# Shaping a nanobody against a DUF4326 protein

The surface this nanobody covers is made mostly of loops, where arginines and acidic side chains lie among small polar residues and exposed aromatic rings. It belongs to a DUF4326 domain-containing protein from Streptosporangiaceae.

Target sequence: MPHRVKVEGDRFHGRVPEGAEYVGREFPGHRRSPFANPHSLSETGCRVCGGRVHRRSQVIELYLAHLREHPELVERARRELRGKELACWCDPDQECHADALPAVVAGAEP

Starting nanobody: QVQLQESGGGLVQAGGSLRLSCTTSGFISRNVDMSWFRQAPGEEREFVGAIDLRTGKLYYADSVKGRFTISRDNAKNTFYLQMNSLKTEDTAVYYCAALERDGYDGYSDGYYFYWGQGTQVTVSS

Structure prediction before any mutation:
């Protein structure tokens, strides 16, 4: 069963599927999740990394490092995300930080 | 680093018109939605409308469609919200925002958000 679901609608009329937990950045109508990836693929550069431009696989590796640096966030994920589908904007065939969360919720160390 | 400044707010009678301006500075990537939001006291910020800078496509909230128009003047780095047929429920602080997408067409993991300070619009009956 997939653990990740896509937010429905266009980016200004997005709807998180009922029962799913949103794990992305702020978009109209939804606040930034505490589980959002602080690193970005922005072509103007990732602000957290001093303006470096990243490939998609790199921002996901950086997300894992972020989880390692924040054990309180990992504990929160284990408490809040257990049994939940995880909603984000990424297409099913794209790598996403949300794909790292199920193993961590199940007890894996990031 | 993007900086945004709104202007043009004020008091207007219901049925009237008002034009808001948003002046931008700093680098703006092509994967940006220049957007207007509004917030009434005690409410969440509400999407009003946007223009996708890459494609020119316009988006409007249903509550304002047909009454509000977004346009731009690239020479002045300025985006406008023309508000016609104003109603008392349009009373809010209006914010200009630059919503940077993560370099992808379509949807990605959220936006980076850059916000202005807001300009008050009050529509009296």
């Amino acid at each position: 069963m997939p653990h990740r679901v896509k937010v429905e609608g266009d980016r200004f009329h997005g709807r998180v599927p009922e029962g799913a937990e949103y794990v992305g950045r702020e978009f109209p109508g939804h606040r930034r999740s505490p589980f959002a990836n602080p690193h970005s693929l922005s072509e103007t550069g990732c602000r957290v990394c001093g303006g470096r431009v990243h490939r998609r696989s790199q921002v996901i590796e950086l997300y894992l490092a972020h989880l390692r640096e924040h054990p309180e966030l990992v504990e929160r994920a284990r408490r809040e995300l257990r049994g939940k589908e995880l909603a984000c904007w990424c297409d099913p065939d794209q790598e996403c930080h949300a794909d790292a969360l199920p193993a961590v919720v199940a007890g894996a160390e990031p | 680093q993007v900086q945004l400044q709104e202007s043009g707010g004020g008091l207007v009678q219901a049925g009237g018109s008002l034009r808001l301006s948003c002046t931008t500075s700093g680098f703006i990537s092509r994967n940006v939605d220049m957007s207007w939001f509004r917030q009434a006291p005690g409410e969440e910020r509400e999407f009003v409308g946007a223009i996708d800078l890459r494609t020119g496509k316009l988006y409007y909230a249903d509550s304002v469609k047909g009454r509000f128009t977004i346009s731009r003047d690239n020479a002045k780095n300025t985006f406008y919200l023309q508000m016609n047929s104003l109603k008392t429920e349009d009373t809010a602080v209006y914010y200009c925002a630059a919503l940077e997408r993560d370099g992808y067409d379509g949807y990605s993991d959220g936006y980076y958000f850059y916000w202005g300070q807001g300009t008050q619009v009050t529509v009296s009956s």

Every structure and outcome here is a computer prediction, with no bench measurement behind it. Residues are numbered sequentially along each chain, not by an antibody scheme. Each mutant is built on the running best and compared with it, beginning with the starting nanobody.

## CDR3 and CDR1 around the target's arginines

Problem: What does Y111G, which removes a ring from CDR3, do?

Solution: Predicted binding is essentially unchanged. Binder Tyr111 has no consistent contact in this pose, and glycine only grazes target Arg47, so there seems little to lose. The starting design stays.

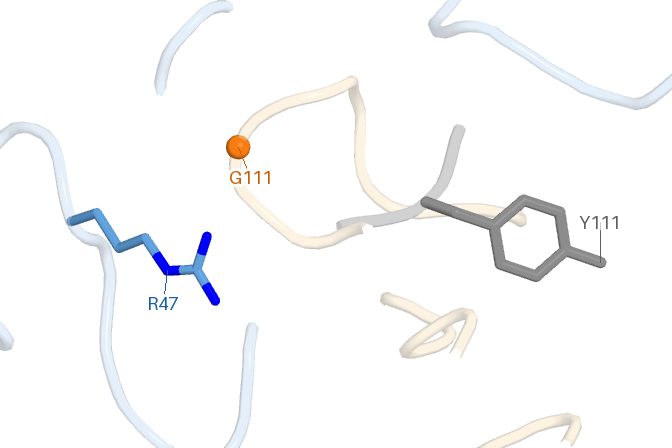
Y111G near target Arg47, with the old binder laid onto the new pose, the old side chain gray, the new residue orange and target residues blue. Dashes in these pictures mark polar contacts in a single prediction; the text counts only contacts that most of the models share.

Problem: How does the CDR3 pair E100H/Y107V fare?

Solution: It reduces predicted binding. Binder Glu100 normally hydrogen bonds to target Ser42 and Thr44, while binder Tyr107 rests against target Arg11. The mutant cannot be placed reliably, so either substitution could be responsible.

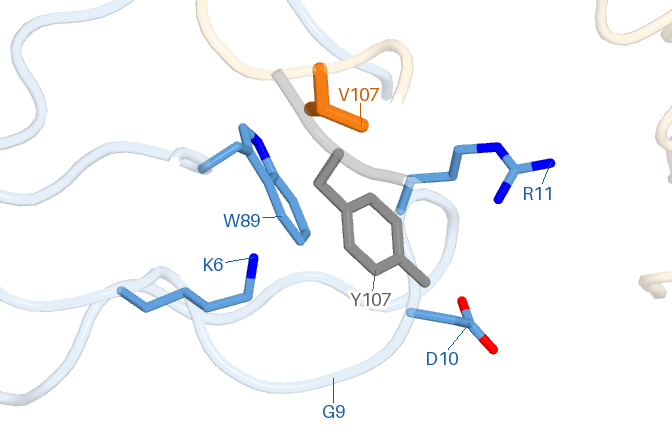
Y107V near target Asp10, Arg11 and Trp89.

Problem: What about L99P/Y104A, in the same loop?

Solution: Predicted binding is sharply reduced, and no dependable pose emerges. Alanine removes the ring that lies against target Leu41 and Arg56. Binder Leu99 has no regular partner, but proline could distort the loop's backbone. The two effects cannot be separated.

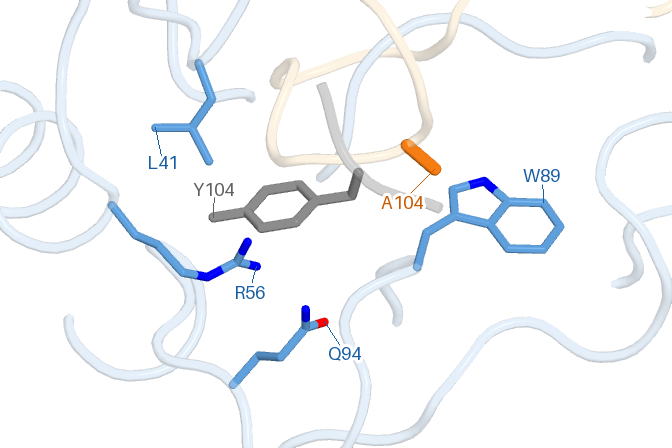
Y104A laid onto the earlier design's pose, near target Leu41 and Arg56.

Problem: What happens with D33M in CDR1?

Solution: This substitution alone greatly reduces predicted binding. Binder Asp33 sits against target Arg11 and Phe12 and forms a salt bridge with the arginine. The mutant's pose is uncertain, but neutral methionine cannot supply that charge pairing, a likely reason for the loss.

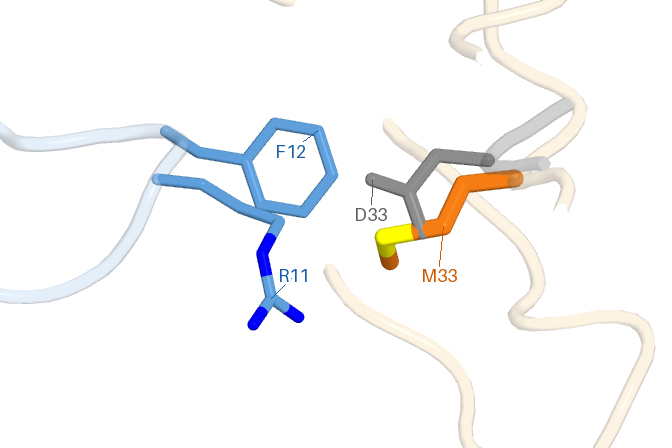
D33M beside target Arg11 and Phe12.

Problem: What does S108Y/Y112D do in CDR3?

Solution: Predicted binding improves, and this mutant becomes the running best. Binder Ser108 has no stable contact, whereas tyrosine reaches target Arg11 and Trp89. Binder position 112 trades packing against target Ser40, Ser42 and Arg47 for salt bridges to Arg25 and Arg32, a natural role for an acid on this basic patch.

The pose also shifts. Binder Asp109 gains a backbone hydrogen bond with target Arg25, binder Tyr104 exchanges target Arg56 for Glu43, and binder Ser29 loses its bond to that glutamate. Neither substitution can take sole credit.

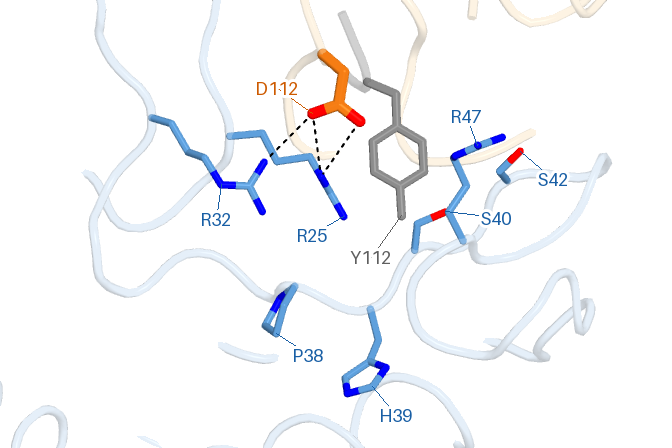
Y112D among target Arg25, Arg32, Ser40, Ser42 and Arg47.

Problem: In this new pose, how does D33Y fare in CDR1?

Solution: Predicted binding is reduced. Tyrosine touches target Arg11 and Phe12 and even hydrogen bonds to the arginine, but the salt bridge is gone. Together with the methionine result, this suggests that negative charge matters more here than bulk.

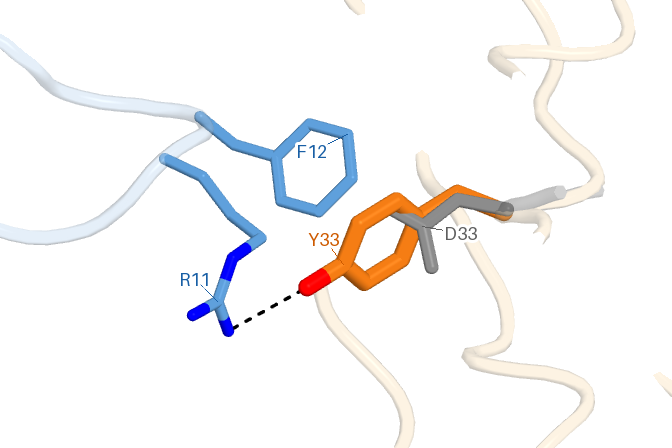
D33Y beside target Arg11 and Phe12.

## CDR3 near target Phe27 and Trp89

Problem: What comes of removing a hydroxyl with Y111F?

Solution: Improved predicted binding makes this the running best. Since the pose shift, binder Tyr111 lies against target Arg11, Phe27 and Pro28. Phenylalanine keeps that packing and the backbone bond to target Glu26, gives up a hydrogen bond to Arg11, and adds contact with Phe12. These largely nonpolar neighbours plausibly suit a plain ring.

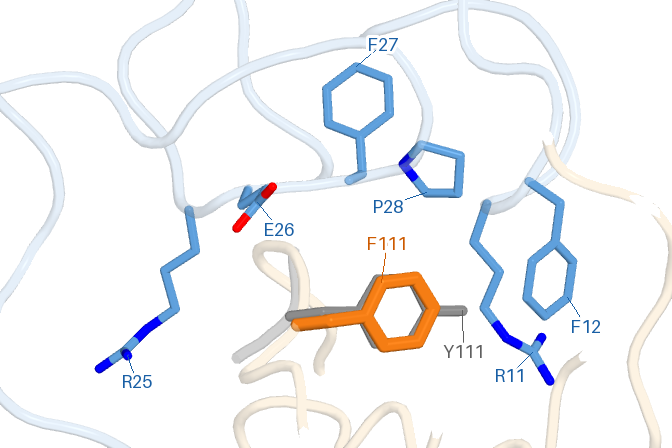
Y111F among target Arg11, Phe12, Glu26, Phe27 and Pro28.

Problem: What if Y108S restores the original serine?

Solution: The reversal reduces predicted binding. Tyrosine's packing against target Arg11 and Trp89 gives way to faint contact with Trp89 and Cys90, and binder Phe111 loses target Phe12. Tested alone, binder Tyr108 appears to contribute.

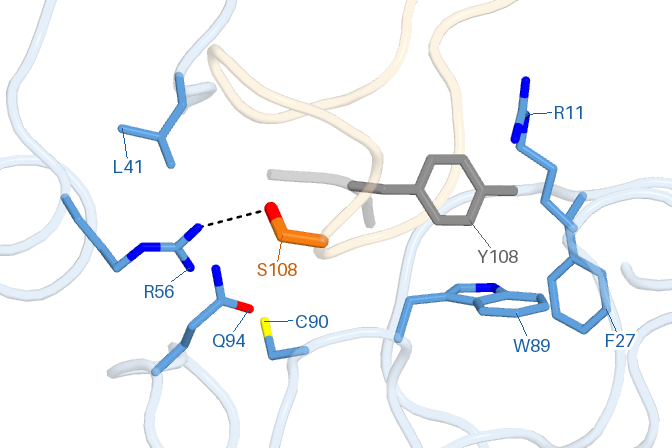
Y108S near target Arg11, Trp89 and Cys90.

Problem: How does an acid at that position, Y108E, compare?

Solution: Predicted binding is reduced here too. Glutamate forms a salt bridge with target Arg56 and touches Cys90, but this apparently does not repay the lost ring packing. Binder Tyr108 stays.

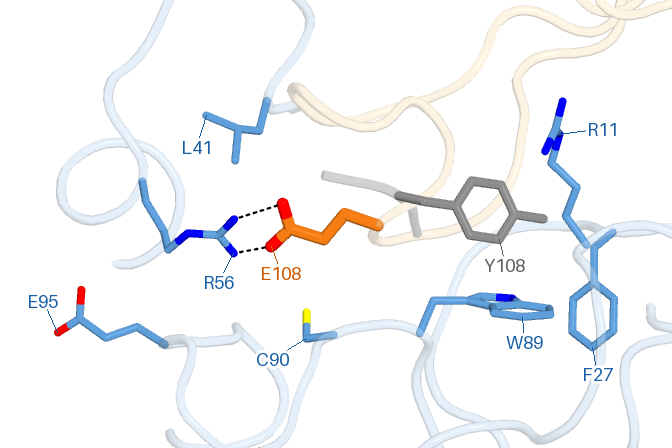
Y108E near target Arg11, Arg56, Trp89 and Cys90.

## CDR2 near target Asp10 and Glu43

Problem: What is the effect of R54K/Y59D in CDR2?

Solution: Predicted binding is improved, and both substitutions carry forward. Binder Lys54 forms a salt bridge with target Glu43, which the arginine only brushes. Binder Asp59 keeps tyrosine's contact with target Phe12, loses those with Arg11, and sits near the like charge of Asp10, which looks unfavorable.

Elsewhere, binder Tyr104 gains a hydrogen bond to the backbone of target His54, and binder Asp109 gains one to target His97. These and the salt bridge may outweigh the repulsion, but neither substitution is tested alone.

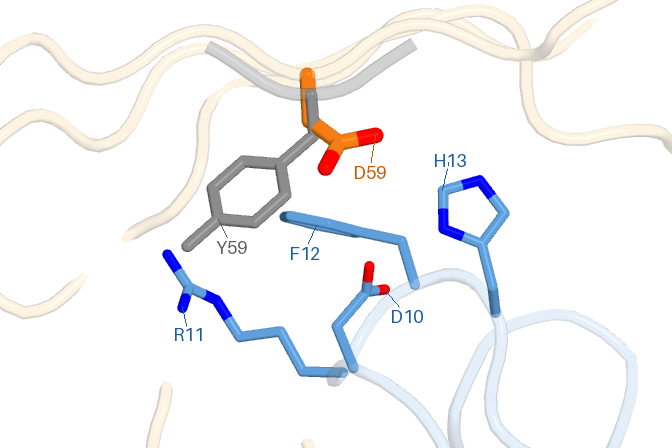
Y59D beside target Asp10, Arg11, Phe12 and His13.

## Along CDR3 and the edge of CDR1

Problem: How does F27N/F111W, spanning CDR1 and CDR3, turn out?

Solution: Predicted binding is much reduced. Binder Phe27 rests on target Thr44, and asparagine loses that contact. Binder Trp111 keeps target Arg11 and Phe27 but exchanges Pro28 for Trp89, while binder Gly103 and Tyr104 let go of target Leu41. The larger ring may displace CDR3, though the CDR1 change could matter as much.

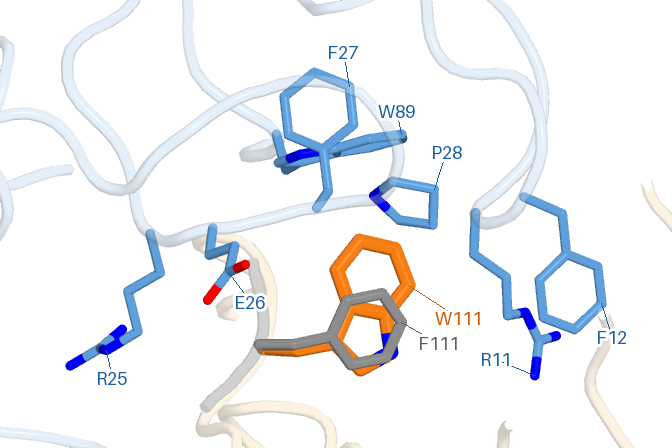
F111W among target Arg11, Phe27, Pro28 and Trp89.

Problem: What happens when Y104Q/Y108N turns two CDR3 rings into amides?

Solution: The pair reduces predicted binding. Binder Tyr104 spans target Leu41, Ser42, Glu43 and Val53 and bonds to the His54 backbone, whereas glutamine retains only Glu43. Binder Asn108 hydrogen bonds to target Arg56 and the Cys90 backbone, where tyrosine now only skims Trp89 and Cys90. The new polar bonds seem not to replace broad packing.

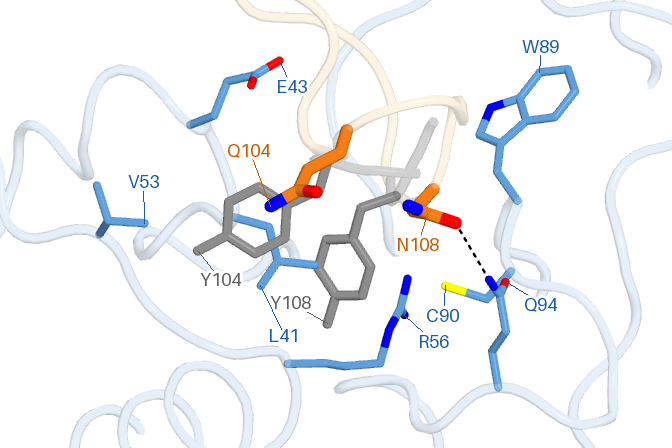
Y104Q/Y108N near target Leu41, Glu43, Val53, Arg56 and Cys90.

Problem: What about N31L/L99D, in CDR1 and CDR3?

Solution: A large reduction in predicted binding follows. Binder position 31 loses its faint contact with target Glu43. Binder Asp99, replacing a leucine that grazes target Phe12, forms a salt bridge with target Arg11, but binder Asp52 loses its own. The new acid may merely displace an existing partner, although the leucine substitution could share the blame.

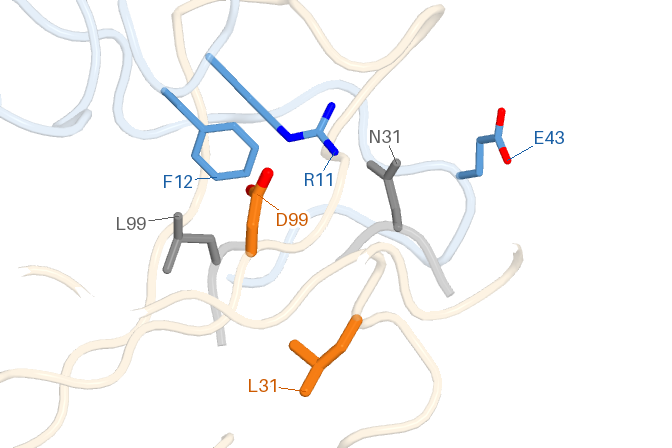
N31L/L99D near target Arg11, Phe12 and Glu43.

Problem: What does G110R/D112L do in CDR3?

Solution: It strongly reduces predicted binding, leaving no trustworthy pose. Leucine cannot make binder Asp112's salt bridges to target Arg25, Arg32 and Arg47. Binder Gly110 lightly touches target Tyr22, Arg25, Glu26 and Trp89, where arginine could bring crowding and unwelcome positive charge. Either change might be enough.

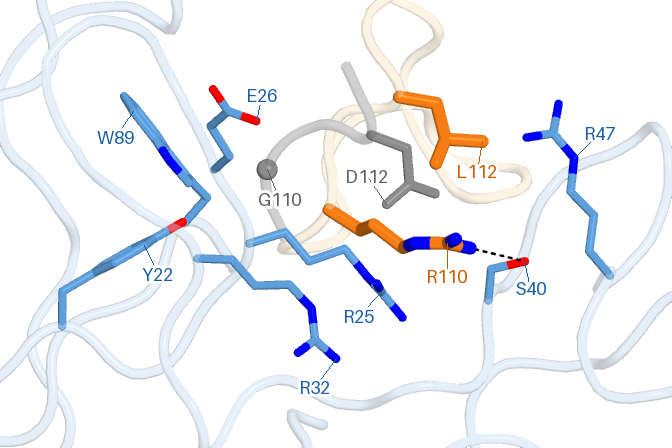
G110R/D112L near target Tyr22, Arg25, Arg32, Arg47 and Trp89.

Problem: How does Y108S behave with the CDR2 substitutions in place?

Solution: This time predicted binding is greatly reduced. Both tyrosine and serine only brush target Trp89 and Cys90, so direct contacts do not explain it. Binder Gly103 and Tyr104 lose target Leu41, and framework Phe47 loses target Pro28, hinting that the ring helps position the binder.

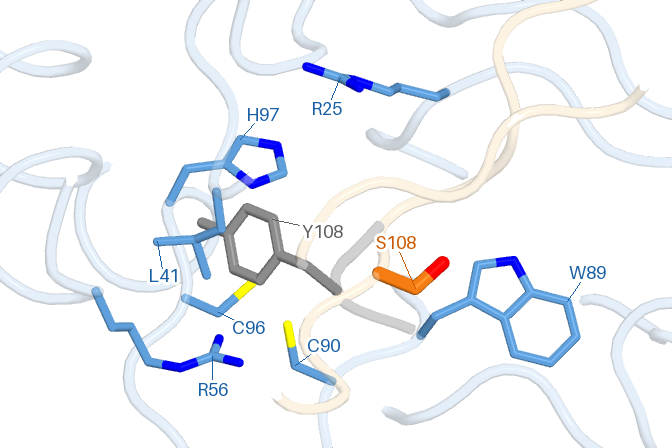
Y108S near target Leu41, Trp89 and Cys90.

Problem: What results from Y104V/Y108K in CDR3?

Solution: Predicted binding is heavily reduced. Binder Val104 scarcely reaches target Glu43, giving up tyrosine's wide footprint. Binder Lys108 leans on target Leu41 and makes a backbone bond with Cys90, but the pose shifts and binder Phe47, Asp59 and Asp102 lose packing against target Pro28, Phe12 and Arg25, respectively. Both missing rings may contribute, and the running best stands.

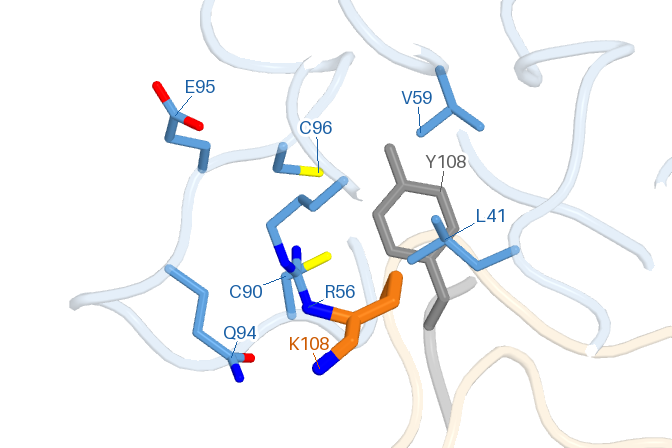
Y108K near target Leu41, Arg56 and Cys90.

## The whole interface

The best design overall is R54K/Y59D/S108Y/Y111F/Y112D. Its predicted binding is greatly improved over the start, and its modelled interface carries moderate confidence.

Final nanobody: QVQLQESGGGLVQAGGSLRLSCTTSGFISRNVDMSWFRQAPGEEREFVGAIDLKTGKLDYADSVKGRFTISRDNAKNTFYLQMNSLKTEDTAVYYCAALERDGYDGYYDGFDFYWGQGTQVTVSS

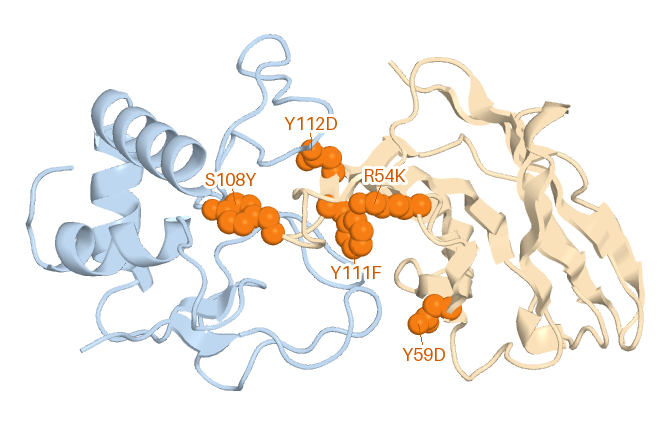
The final complex, with the target pale blue, the binder pale orange and side chains that differ from the start as orange spheres.

The predictions favor well-placed acids facing this target's arginines. Binder Asp33 and Asp52 pair with target Arg11, binder Asp102 with target Arg25, and binder Asp112 with target Arg25, Arg32 and Arg47. The evidence is cleanest for Asp33, where both neutral replacements are tested alone. Binder Lys54 supplies the opposite charge for target Glu43, though its benefit is not separated from that of binder Asp59.

They also favor aromatic rings in CDR3: phenylalanine at 111 against target Phe27 and Pro28, tyrosine at 108 near target Trp89, and tyrosine at 104 across target Leu41 to Glu43, the last supported only by paired substitutions.

They argue against neutralizing binder Asp33 and, less certainly, against removing binder Asp112, enlarging binder positions 110 and 111, or crowding another acid onto target Arg11. Trading the tyrosines at binder positions 104 and 108 for small or polar side chains is also best avoided, since predicted binding is reduced even when a new salt bridge or hydrogen bond appears.